Target, UPF0102 protein DD619_00175 from Alphaproteobacteria: MNNYHSGKWAEFLARMYLRLHGYRIIAKNITVGRGTTAGEIDIIACRHKCLVFAEVKKRRTLDEAAYAITRKQQLRLIKGAEVFAGSHPEYKNYDLRFDAILVRLPFTVKHLPNAWTA

Starting minibinder, 94 residues: NEDEDKESQKKEVEAQIKLLRKIANSGDEKKKKIAFAMLKIMILMAFEYFEENEDKYSEEKKEKMEELEKEFSKEDITLKELIDIYADAFKIIQ

The two are predicted to dock like this:
Amino acid sequence: MNNYHSGKWAEFLARMYLRLHGYRIIAKNITVGRGTTAGEIDIIACRHKCLVFAEVKKRRTLDEAAYAITRKQQLRLIKGAEVFAGSHPEYKNYDLRFDAILVRLPFTVKHLPNAWTA
Amino acid sequence: NEDEDKESQKKEVEAQIKLLRKIANSGDEKKKKIAFAMLKIMILMAFEYFEENEDKYSEEKKEKMEELEKEFSKEDITLKELIDIYADAFKIIQ
């Protein structure tokens, strides 16, 4: 299996993992925001009045810093999440959360809630 | 370092197996179907990883992996059997 296929399966595993933990998957692989603040979000999910914007990272080591997204990307994702929530009134009273999901193929999925904040 | 990574992965796998076994013993049919789909994919990826690194493994481990592949391919495989295959594949690969 090449890197393209393993990345695709990592995202699938991440979505299934969230569903096992009671999340509803709202969207996958979407563009959020406009212009220079636009960003692609791997997963949008919700649970308990919390709207979660998750990034999937395929990891090879435990050094979670190596899997962190840059502050510039974090800010773009935060802004895009605000735009998404604003354009979907059904989520207007939801808390927004930014998660990382680390997939170490072929064996494990590790969910890191609140991986970054505004 | 490499030793901390292996120990952390072992703990992650053990925790994941505990969760999957809890689901398998529950009455939650929706979660069972999700777990089944996840395990099918994770086991197939483990088989591919082993094949790509086959020259690093003993003939004994190759034979054990072939046995797991036969078990995986049976028509009426259960969630509990998939969990056992997943656990055994990890032991072979590590």
């Amino acid at each position: 299996m090449n890197n393209y296929h393993s990345g695709k399966w990592a995202e699938f595993l991440a979505r299934m993992y969230l569903r096992l933990h009671g999340y509803r998957i709202i969207a996958k692989n979407i563009t959020v925001g406009r212009g220079t603040t636009a960003g692609e979000i791997d997963i949008i999910a919700c649970r308990h009045k919390c709207l979660v914007f998750a990034e999937v990272k395929k990891r090879r080591t435990l050094d979670e810093a190596a899997y962190a997204i840059t502050r510039k990307q974090q800010l773009r994702l935060i802004k895009g999440a605000e735009v998404f929530a604003g354009s979907h009134p059904e989520y207007k009273n939801y808390d927004l959360r930014f998660d990382a999901i680390l997939v170490r193929l072929p064996f494990t999925v590790k969910h890191l809630p609140n991986a970054w904040t505004a | 370092n490499e030793d901390e990574d292996k120990e952390s992965q072992k703990k992650e796998v053990e925790a994941q197996i505990k969760l999957l076994r809890k689901i398998a013993n529950s009455g939650d049919e929706k979660k069972k179907k999700i777990a089944f789909a996840m395990l099918k994919i994770m086991i197939l990826m483990a088989f591919e990883y082993f094949e790509e690194n086959e020259d690093k493994y003993s003939e004994e481990k190759k034979e054990k992996m072939e046995e797991l592949e036969k078990e995986f391919s049976k028509e009426d495989i259960t969630l509990k059997e998939l969990i056992d295959i997943y656990a055994d594949a990890f032991k072979i690969i590590q």

The site combined a largely hydrophobic helical face of the target (Trp9, Phe12, Leu13, Met16, Tyr17, Leu20) with the strand and loop residues from Arg104 to Lys110. Binder helix 2 lay along the helical face, helix 1 crossed the target's Arg104 and Thr108, and helix 4 met its Phe107. All structures and binding outcomes here were computed, and none was measured. Each variant was compared with the parent sequence, the best design up to that point.

## Variant 1

Q9E+E12I+K30E yielded a binder predicted to grip the target more firmly than the starting design. Binder Gln9 had only packed against target Arg104, whereas Glu9 formed a salt bridge with it and hydrogen-bonded to Thr108. Binder Glu30 paired with target Arg19, which the like-charged lysine had hardly reached. Binder Ile12 traded a salt bridge to target Arg59 and a hydrogen bond to Thr108 for packing on Thr108 and Lys110. Better charge matching plausibly helped, and all three mutations were carried forward.

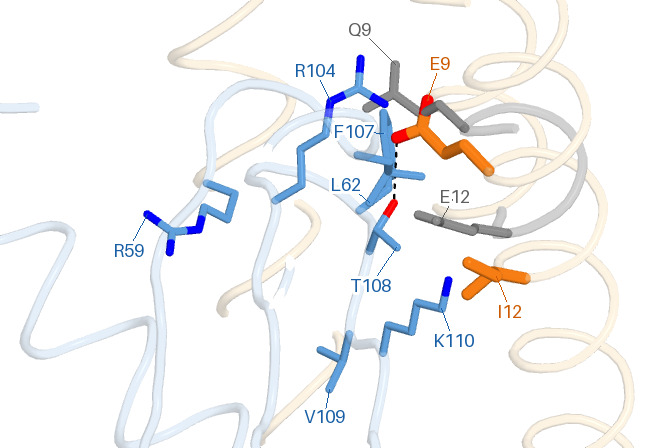
E12I and Q9E near target Arg59, Arg104, Thr108 and Lys110, with old side chains gray, new ones orange and target residues blue. Each close-up shows one of several predicted models, with close polar atoms joined by dashes; a bond that most other predictions lack is treated as absent in the text.

## Variant 2

I34A+M42R+F90S greatly impaired predicted binding, and no reliable pose emerged. Binder Ile34 had covered target Met16, Arg19 and Leu20, Met42 had met Leu13 and Phe107, and Phe90 had also rested on Phe107. A charge and a small polar group probably suited that greasy patch poorly.

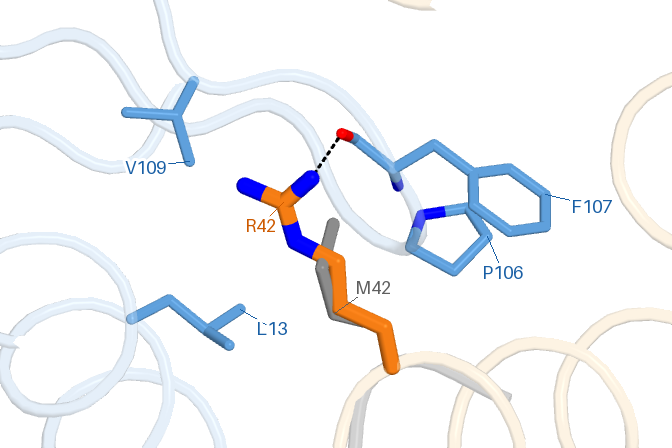
M42R beside target Leu13 and Phe107.

## Variant 3

With D5E+I34A, the modelled complex seemed more tightly bound. Binder Asp5 had hydrogen-bonded to the backbone of target Asp63 but sat near its negative charge; Glu5 only grazed it, perhaps easing repulsion. Binder Ala34 kept target Arg19 and Leu20, while binder Ala37 took over contact with Met16. This became the parent sequence, suggesting that I34A alone had not caused the loss in variant 2.

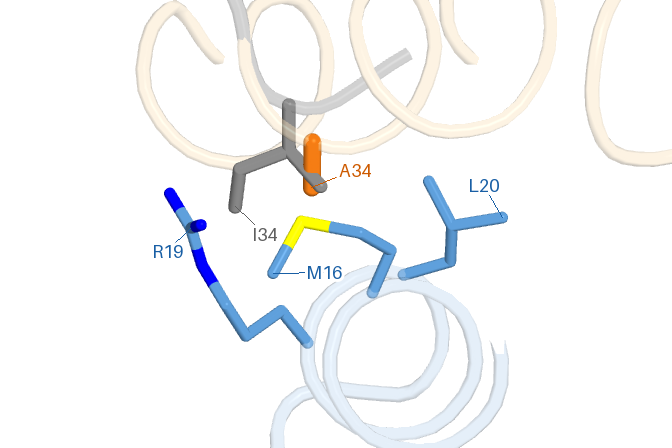
I34A beside target Met16, Arg19 and Leu20.

## Variant 4

The complex with the binder bearing M38F+A46G+I93S was predicted to be tighter than with the parent sequence. Binder Phe38 kept the methionine's contacts with target Leu13, Tyr17 and Leu20, and exchanged Met16 for Val109. Its flat ring may have fitted well between helix and strand, though it was not tested alone. Binder Gly46 largely withdrew from target Pro106 and Phe107, while Ser93 still touched Phe107. All three mutations were kept.

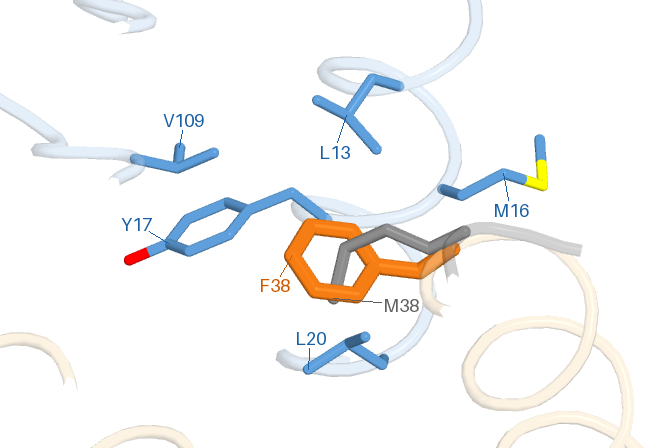
M38F among target Leu13, Met16, Tyr17, Leu20 and Val109.

## Variant 5

Q16M+E30L+F90Q gave a binder expected to hold the target less firmly. Binder Met16 and Gln90 preserved contact with target Tyr17 and Phe107 respectively, but Leu30 could not replace the salt bridge to target Arg19. Losing that charge pair, or the aromatic ring beside Phe107, could explain the decline.

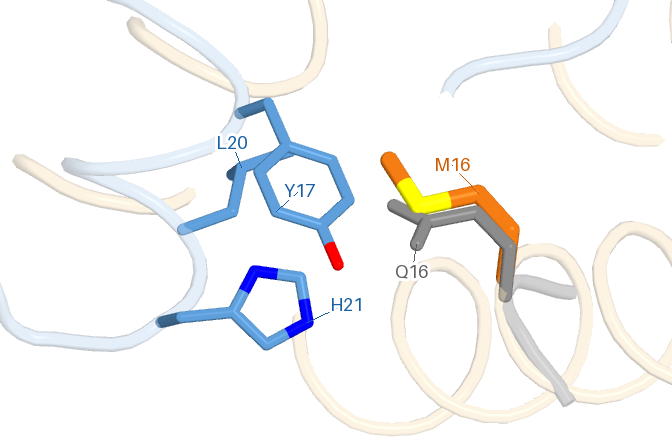
Q16M near target Tyr17, Leu20 and His21.

## Variant 6

K31V+A35S+L44E did not appreciably move predicted binding, so the parent sequence stayed. Binder Val31 packed against target Leu20 as the lysine had, and Ser35 remained at its fringe. Binder position 44, previously without a steady partner, just brushed target Tyr4. These peripheral positions apparently had some latitude.

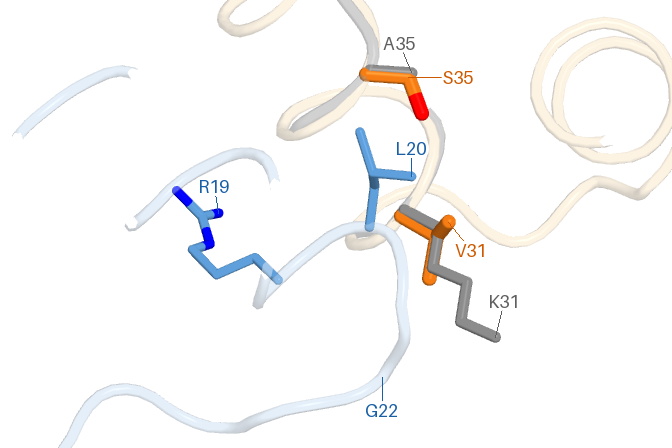
K31V and A35S near target Arg19, Leu20 and Gly22.

## Variant 7

With E5I+I23V, the modelled complex seemed about as tightly bound, and neither mutation was kept. In the parent sequence, binder Glu5 touched target Thr61 and hydrogen-bonded to the Leu62 backbone. Ile5 lost both interactions, suggesting that this loop contributed little. Binder Val23 still reached target Leu20.

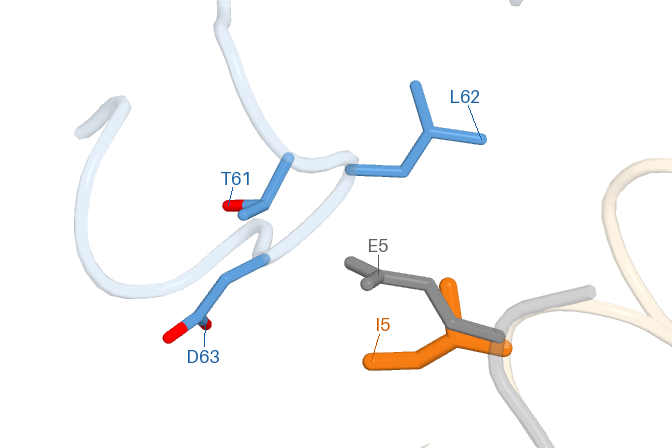
E5I beside target Thr61, Leu62 and Asp63.

## Variant 8

The complex bearing F38L+M42T+F90L was predicted to be much looser than with the parent sequence. Binder Leu38 picked up target Met16 but let go of Leu13 and Val109, and the shorter Thr42 also lost Leu13. Binder Leu90 stayed on target Phe107. Shrinking these side chains together probably left the hydrophobic center underfilled.

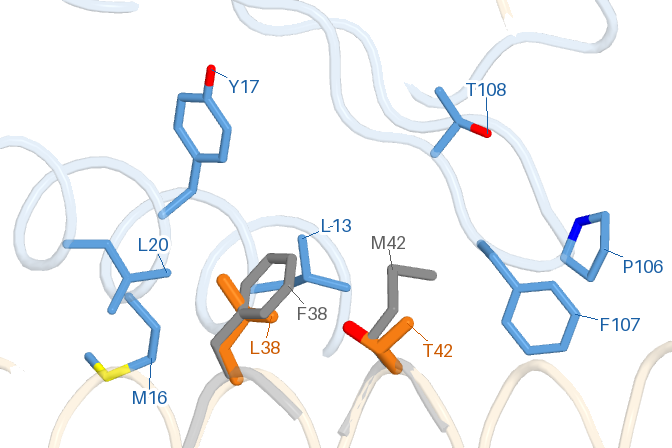
F38L and M42T near target Leu13, Met16, Tyr17 and Phe107.

## Variant 9

F38G+Y49Q produced a binder with a weaker predicted grip. Lacking a side chain, binder Gly38 only skimmed the target helix and lost Tyr17, Leu20 and Val109. Binder Gln49 retained target Pro106 but not Leu105. Lost nonpolar packing was the likely cost, although the contacts did not explain why it was milder than in variant 8.

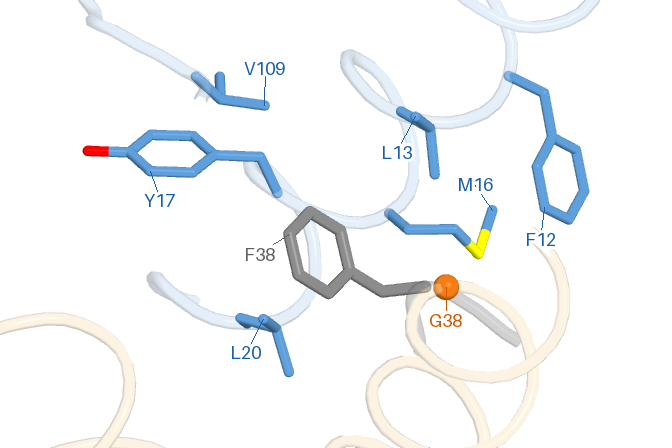
F38G facing target Leu13, Tyr17, Leu20 and Val109.

## Variant 10

I23V+M45F+Y86F impaired computed binding. Binder Phe45 kept target Trp9 and swapped Tyr4 for Met1, Ser6, Leu105 and Pro106, while Val23 drew back from target Leu20. Binder Phe86 still packed on target Phe107 but lacked the hydroxyl that had bonded to its backbone. Since I23V had been tolerated in variant 7, the missing bond or the bulkier residue 45 seemed the likelier cause.

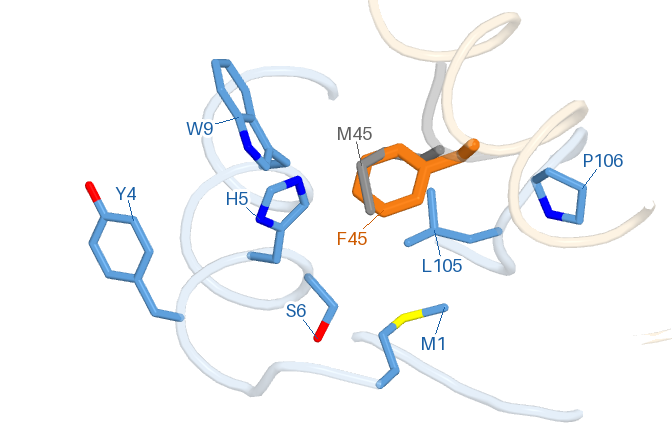
M45F among target Met1, Tyr4, Trp9, Leu105 and Pro106.

## Variant 11

With L19I+F38I+I41V, the modelled complex seemed far more loosely bound. Binder Ile38 reached only target Met16 and Leu20, and Val41 kept Phe12 but lost Trp9 and Leu13. Binder Ile19 held target His21 but left Leu20, and the salt bridge from binder Glu30 disappeared too. The smaller, branched residues at 38 and 41 probably covered the helical face poorly.

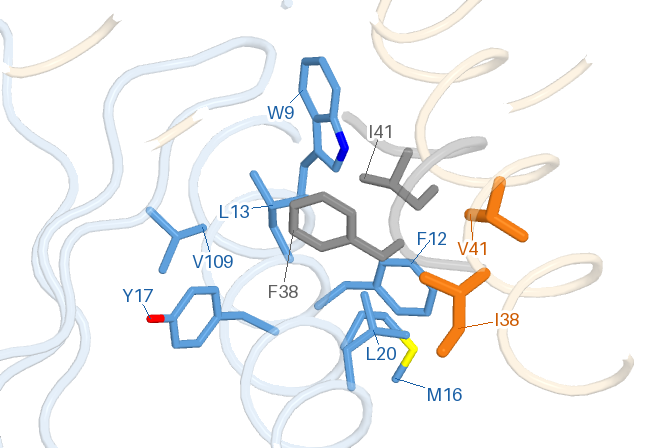
F38I and I41V against target Trp9, Phe12, Leu13 and Met16.

## Variant 12

The complex bearing E9N+K31S+G46I was predicted to be far looser, and the binder could not be placed with confidence. Binder Asn9 lacked the charge that had paired with target Arg104, and Ser31 offered little to pack against Leu20. Isoleucine at binder position 46 may also have crowded target Pro106 and Phe107.

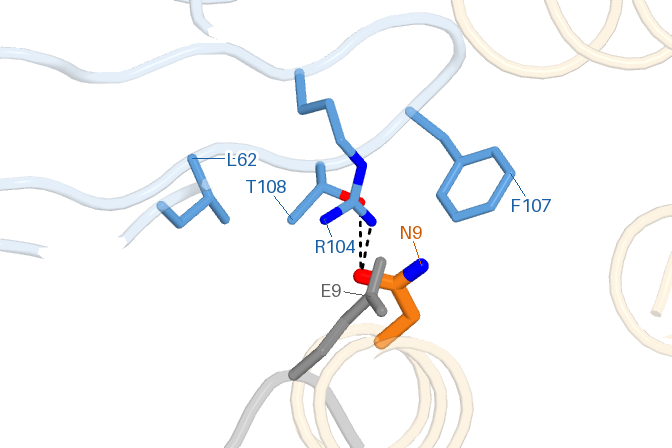
E9N near target Arg104 and Thr108.

## Variant 13

F38I+M42L yielded a binder predicted to grip much less firmly, with no dependable pose. Binder Phe38 and Met42 had both packed on target Leu13, and reached Val109 and Phe107 respectively. Both replacements were hydrophobic, so shape and reach appeared to matter beyond greasiness alone.

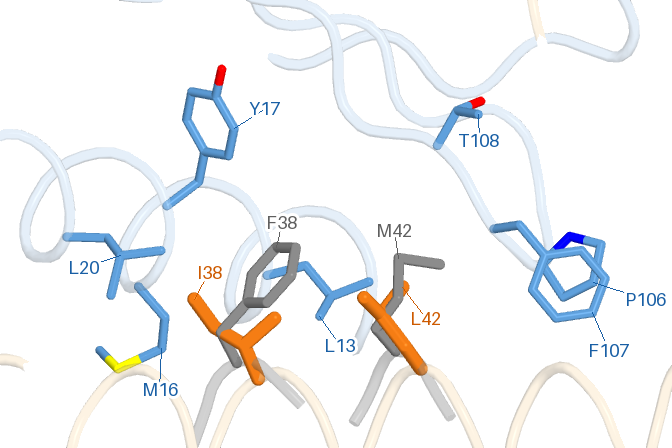
F38I and M42L near target Leu13, Tyr17 and Phe107.

## Variant 14

E9R+Q16T+Y86D sharply reduced predicted binding and left the pose uncertain. Binder Arg9 put a positive charge where glutamate had paired with target Arg104, presumably causing repulsion. Binder Asp86 removed the ring that had rested on target Phe107, and Thr16 shortened the side chain that had met target Tyr17.

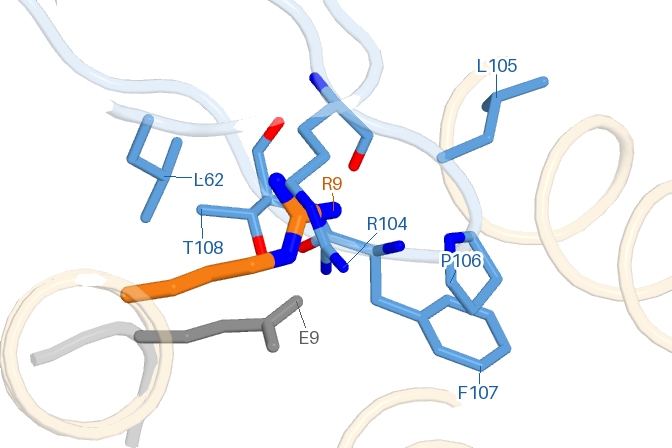
E9R, laid onto the parent sequence's pose, near target Arg104 and Thr108.

## Variant 15

With V13W+Y49F, the modelled complex seemed much more loosely bound. Binder Phe49 packed on target Leu105 and Pro106 just as the tyrosine had. Binder Val13 had rested on target Thr108, but Trp13 found no stable partner, and binder Gln16 lost target Tyr17. The bulky tryptophan, perhaps displacing helix 1, was the likelier cause.

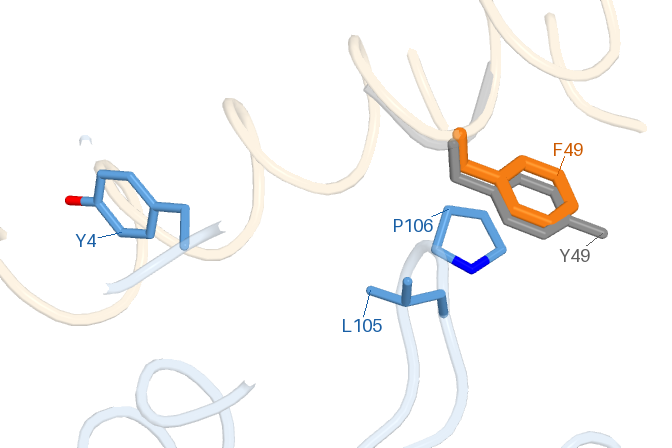
Y49F beside target Tyr4, Leu105 and Pro106.

## Variant 16

The complex bearing A34Y+M42W+Y86V was predicted to be looser than with the parent sequence. Binder Tyr34 and Trp42 kept their predecessors' partners. Binder Val86 still touched target Phe107 but lost the hydrogen bond to its backbone, while Trp42 made one instead. Binder Leu19 and Ile23 both left target Leu20, hinting that the added bulk shifted helix 1.

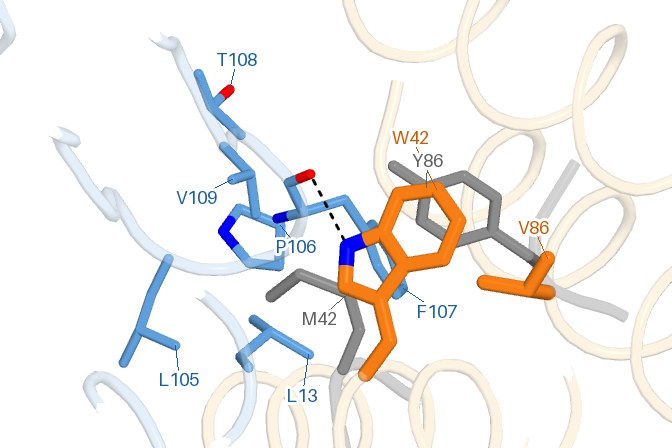
M42W and Y86V near target Leu13 and Phe107.

## Variant 17

E5F+Q16K+A35L gave a far weaker predicted grip and no trustworthy pose. Binder Phe5 could not keep the glutamate's hydrogen bond to target Leu62, but that loss had been tolerated in variant 7. A new charge at binder position 16, near target Tyr17, or added bulk at 5 or 35 may have been responsible.

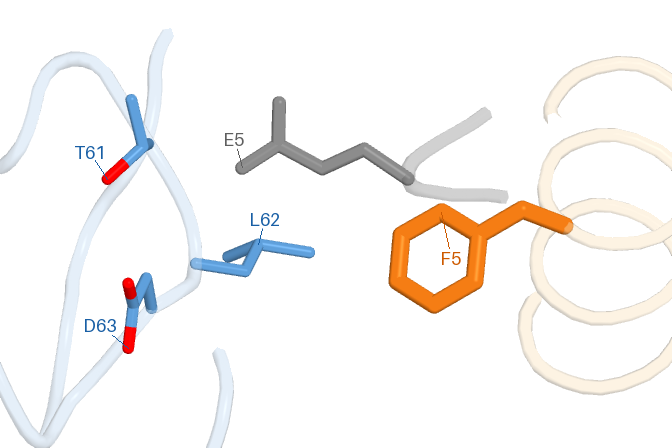
E5F, laid onto the parent sequence's pose, beside target Thr61, Leu62 and Asp63.

## Variant 18

F38W+E52L greatly impaired computed binding. Binder Trp38 gained target Met16 and a hydrogen bond to the Leu13 backbone, but lost Leu20, as did binder Leu19 and Ala34. Binder Leu52 dropped the glutamate's contacts with target Met1 and Tyr4. The larger ring may have pried the surfaces apart, though its effect was not isolated.

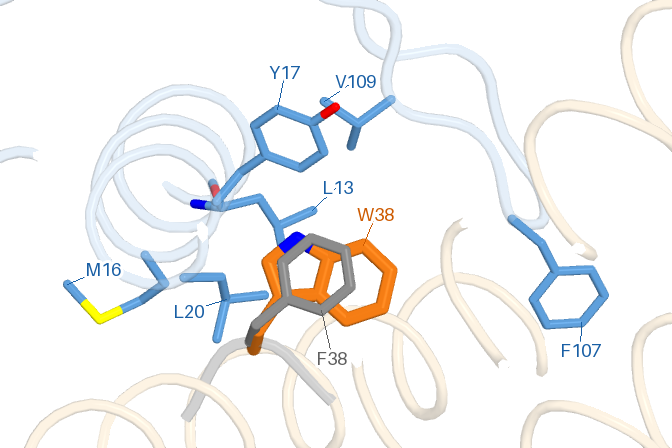
F38W among target Leu13, Met16, Tyr17, Leu20 and Val109.

## Best design

Variant 4 was the best overall, carrying D5E+Q9E+E12I+K30E+I34A+M38F+A46G+I93S. It was predicted to bind far better than the starting design, through a confidently modelled interface.

Final sequence: NEDEEKESEKKIVEAQIKLLRKIANSGDEEKKKAAFAFLKIMILMGFEYFEENEDKYSEEKKEKMEELEKEFSKEDITLKELIDIYADAFKISQ

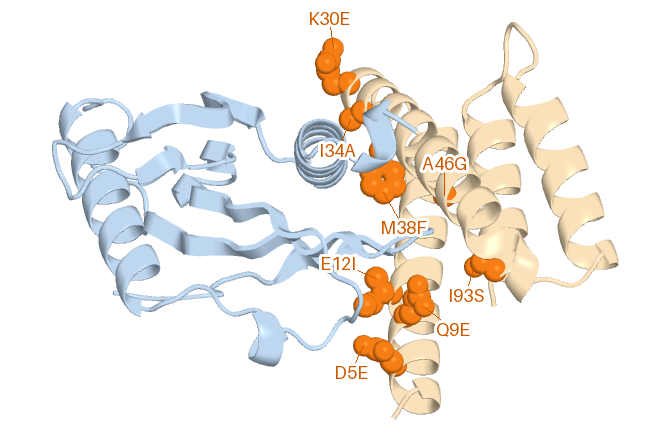
The final complex, with the target pale blue, the binder pale orange and side chains that differ from the start as orange spheres.

## What the target wants

Mutations always came in groups, so preferences at single positions were inferred. The predictions favored a closely fitted hydrophobic center, with binder Phe38, Ile41 and Met42 around target Leu13. Phenylalanine at 38 bridged to the target's strand, and every variant replacing it, with something smaller or larger, fared worse. They also favored keeping binder Tyr86 and Phe90 against target Phe107, with the tyrosine hydroxyl bonding to its backbone, and Met45 and Tyr49 over target Trp9 and Pro106 respectively.

At the edges, the predictions favored glutamates at binder positions 9 and 30, opposite target Arg104 and Arg19, and compact residues at 13, 34 and 46. Binder positions 5, 23, 31, 35 and 44 accepted some substitutions without gain. The changes to avoid were removing or reversing those paired charges, putting charged or small polar groups against target Phe107, and shortening or enlarging the central side chains, even when a larger one offered new contacts.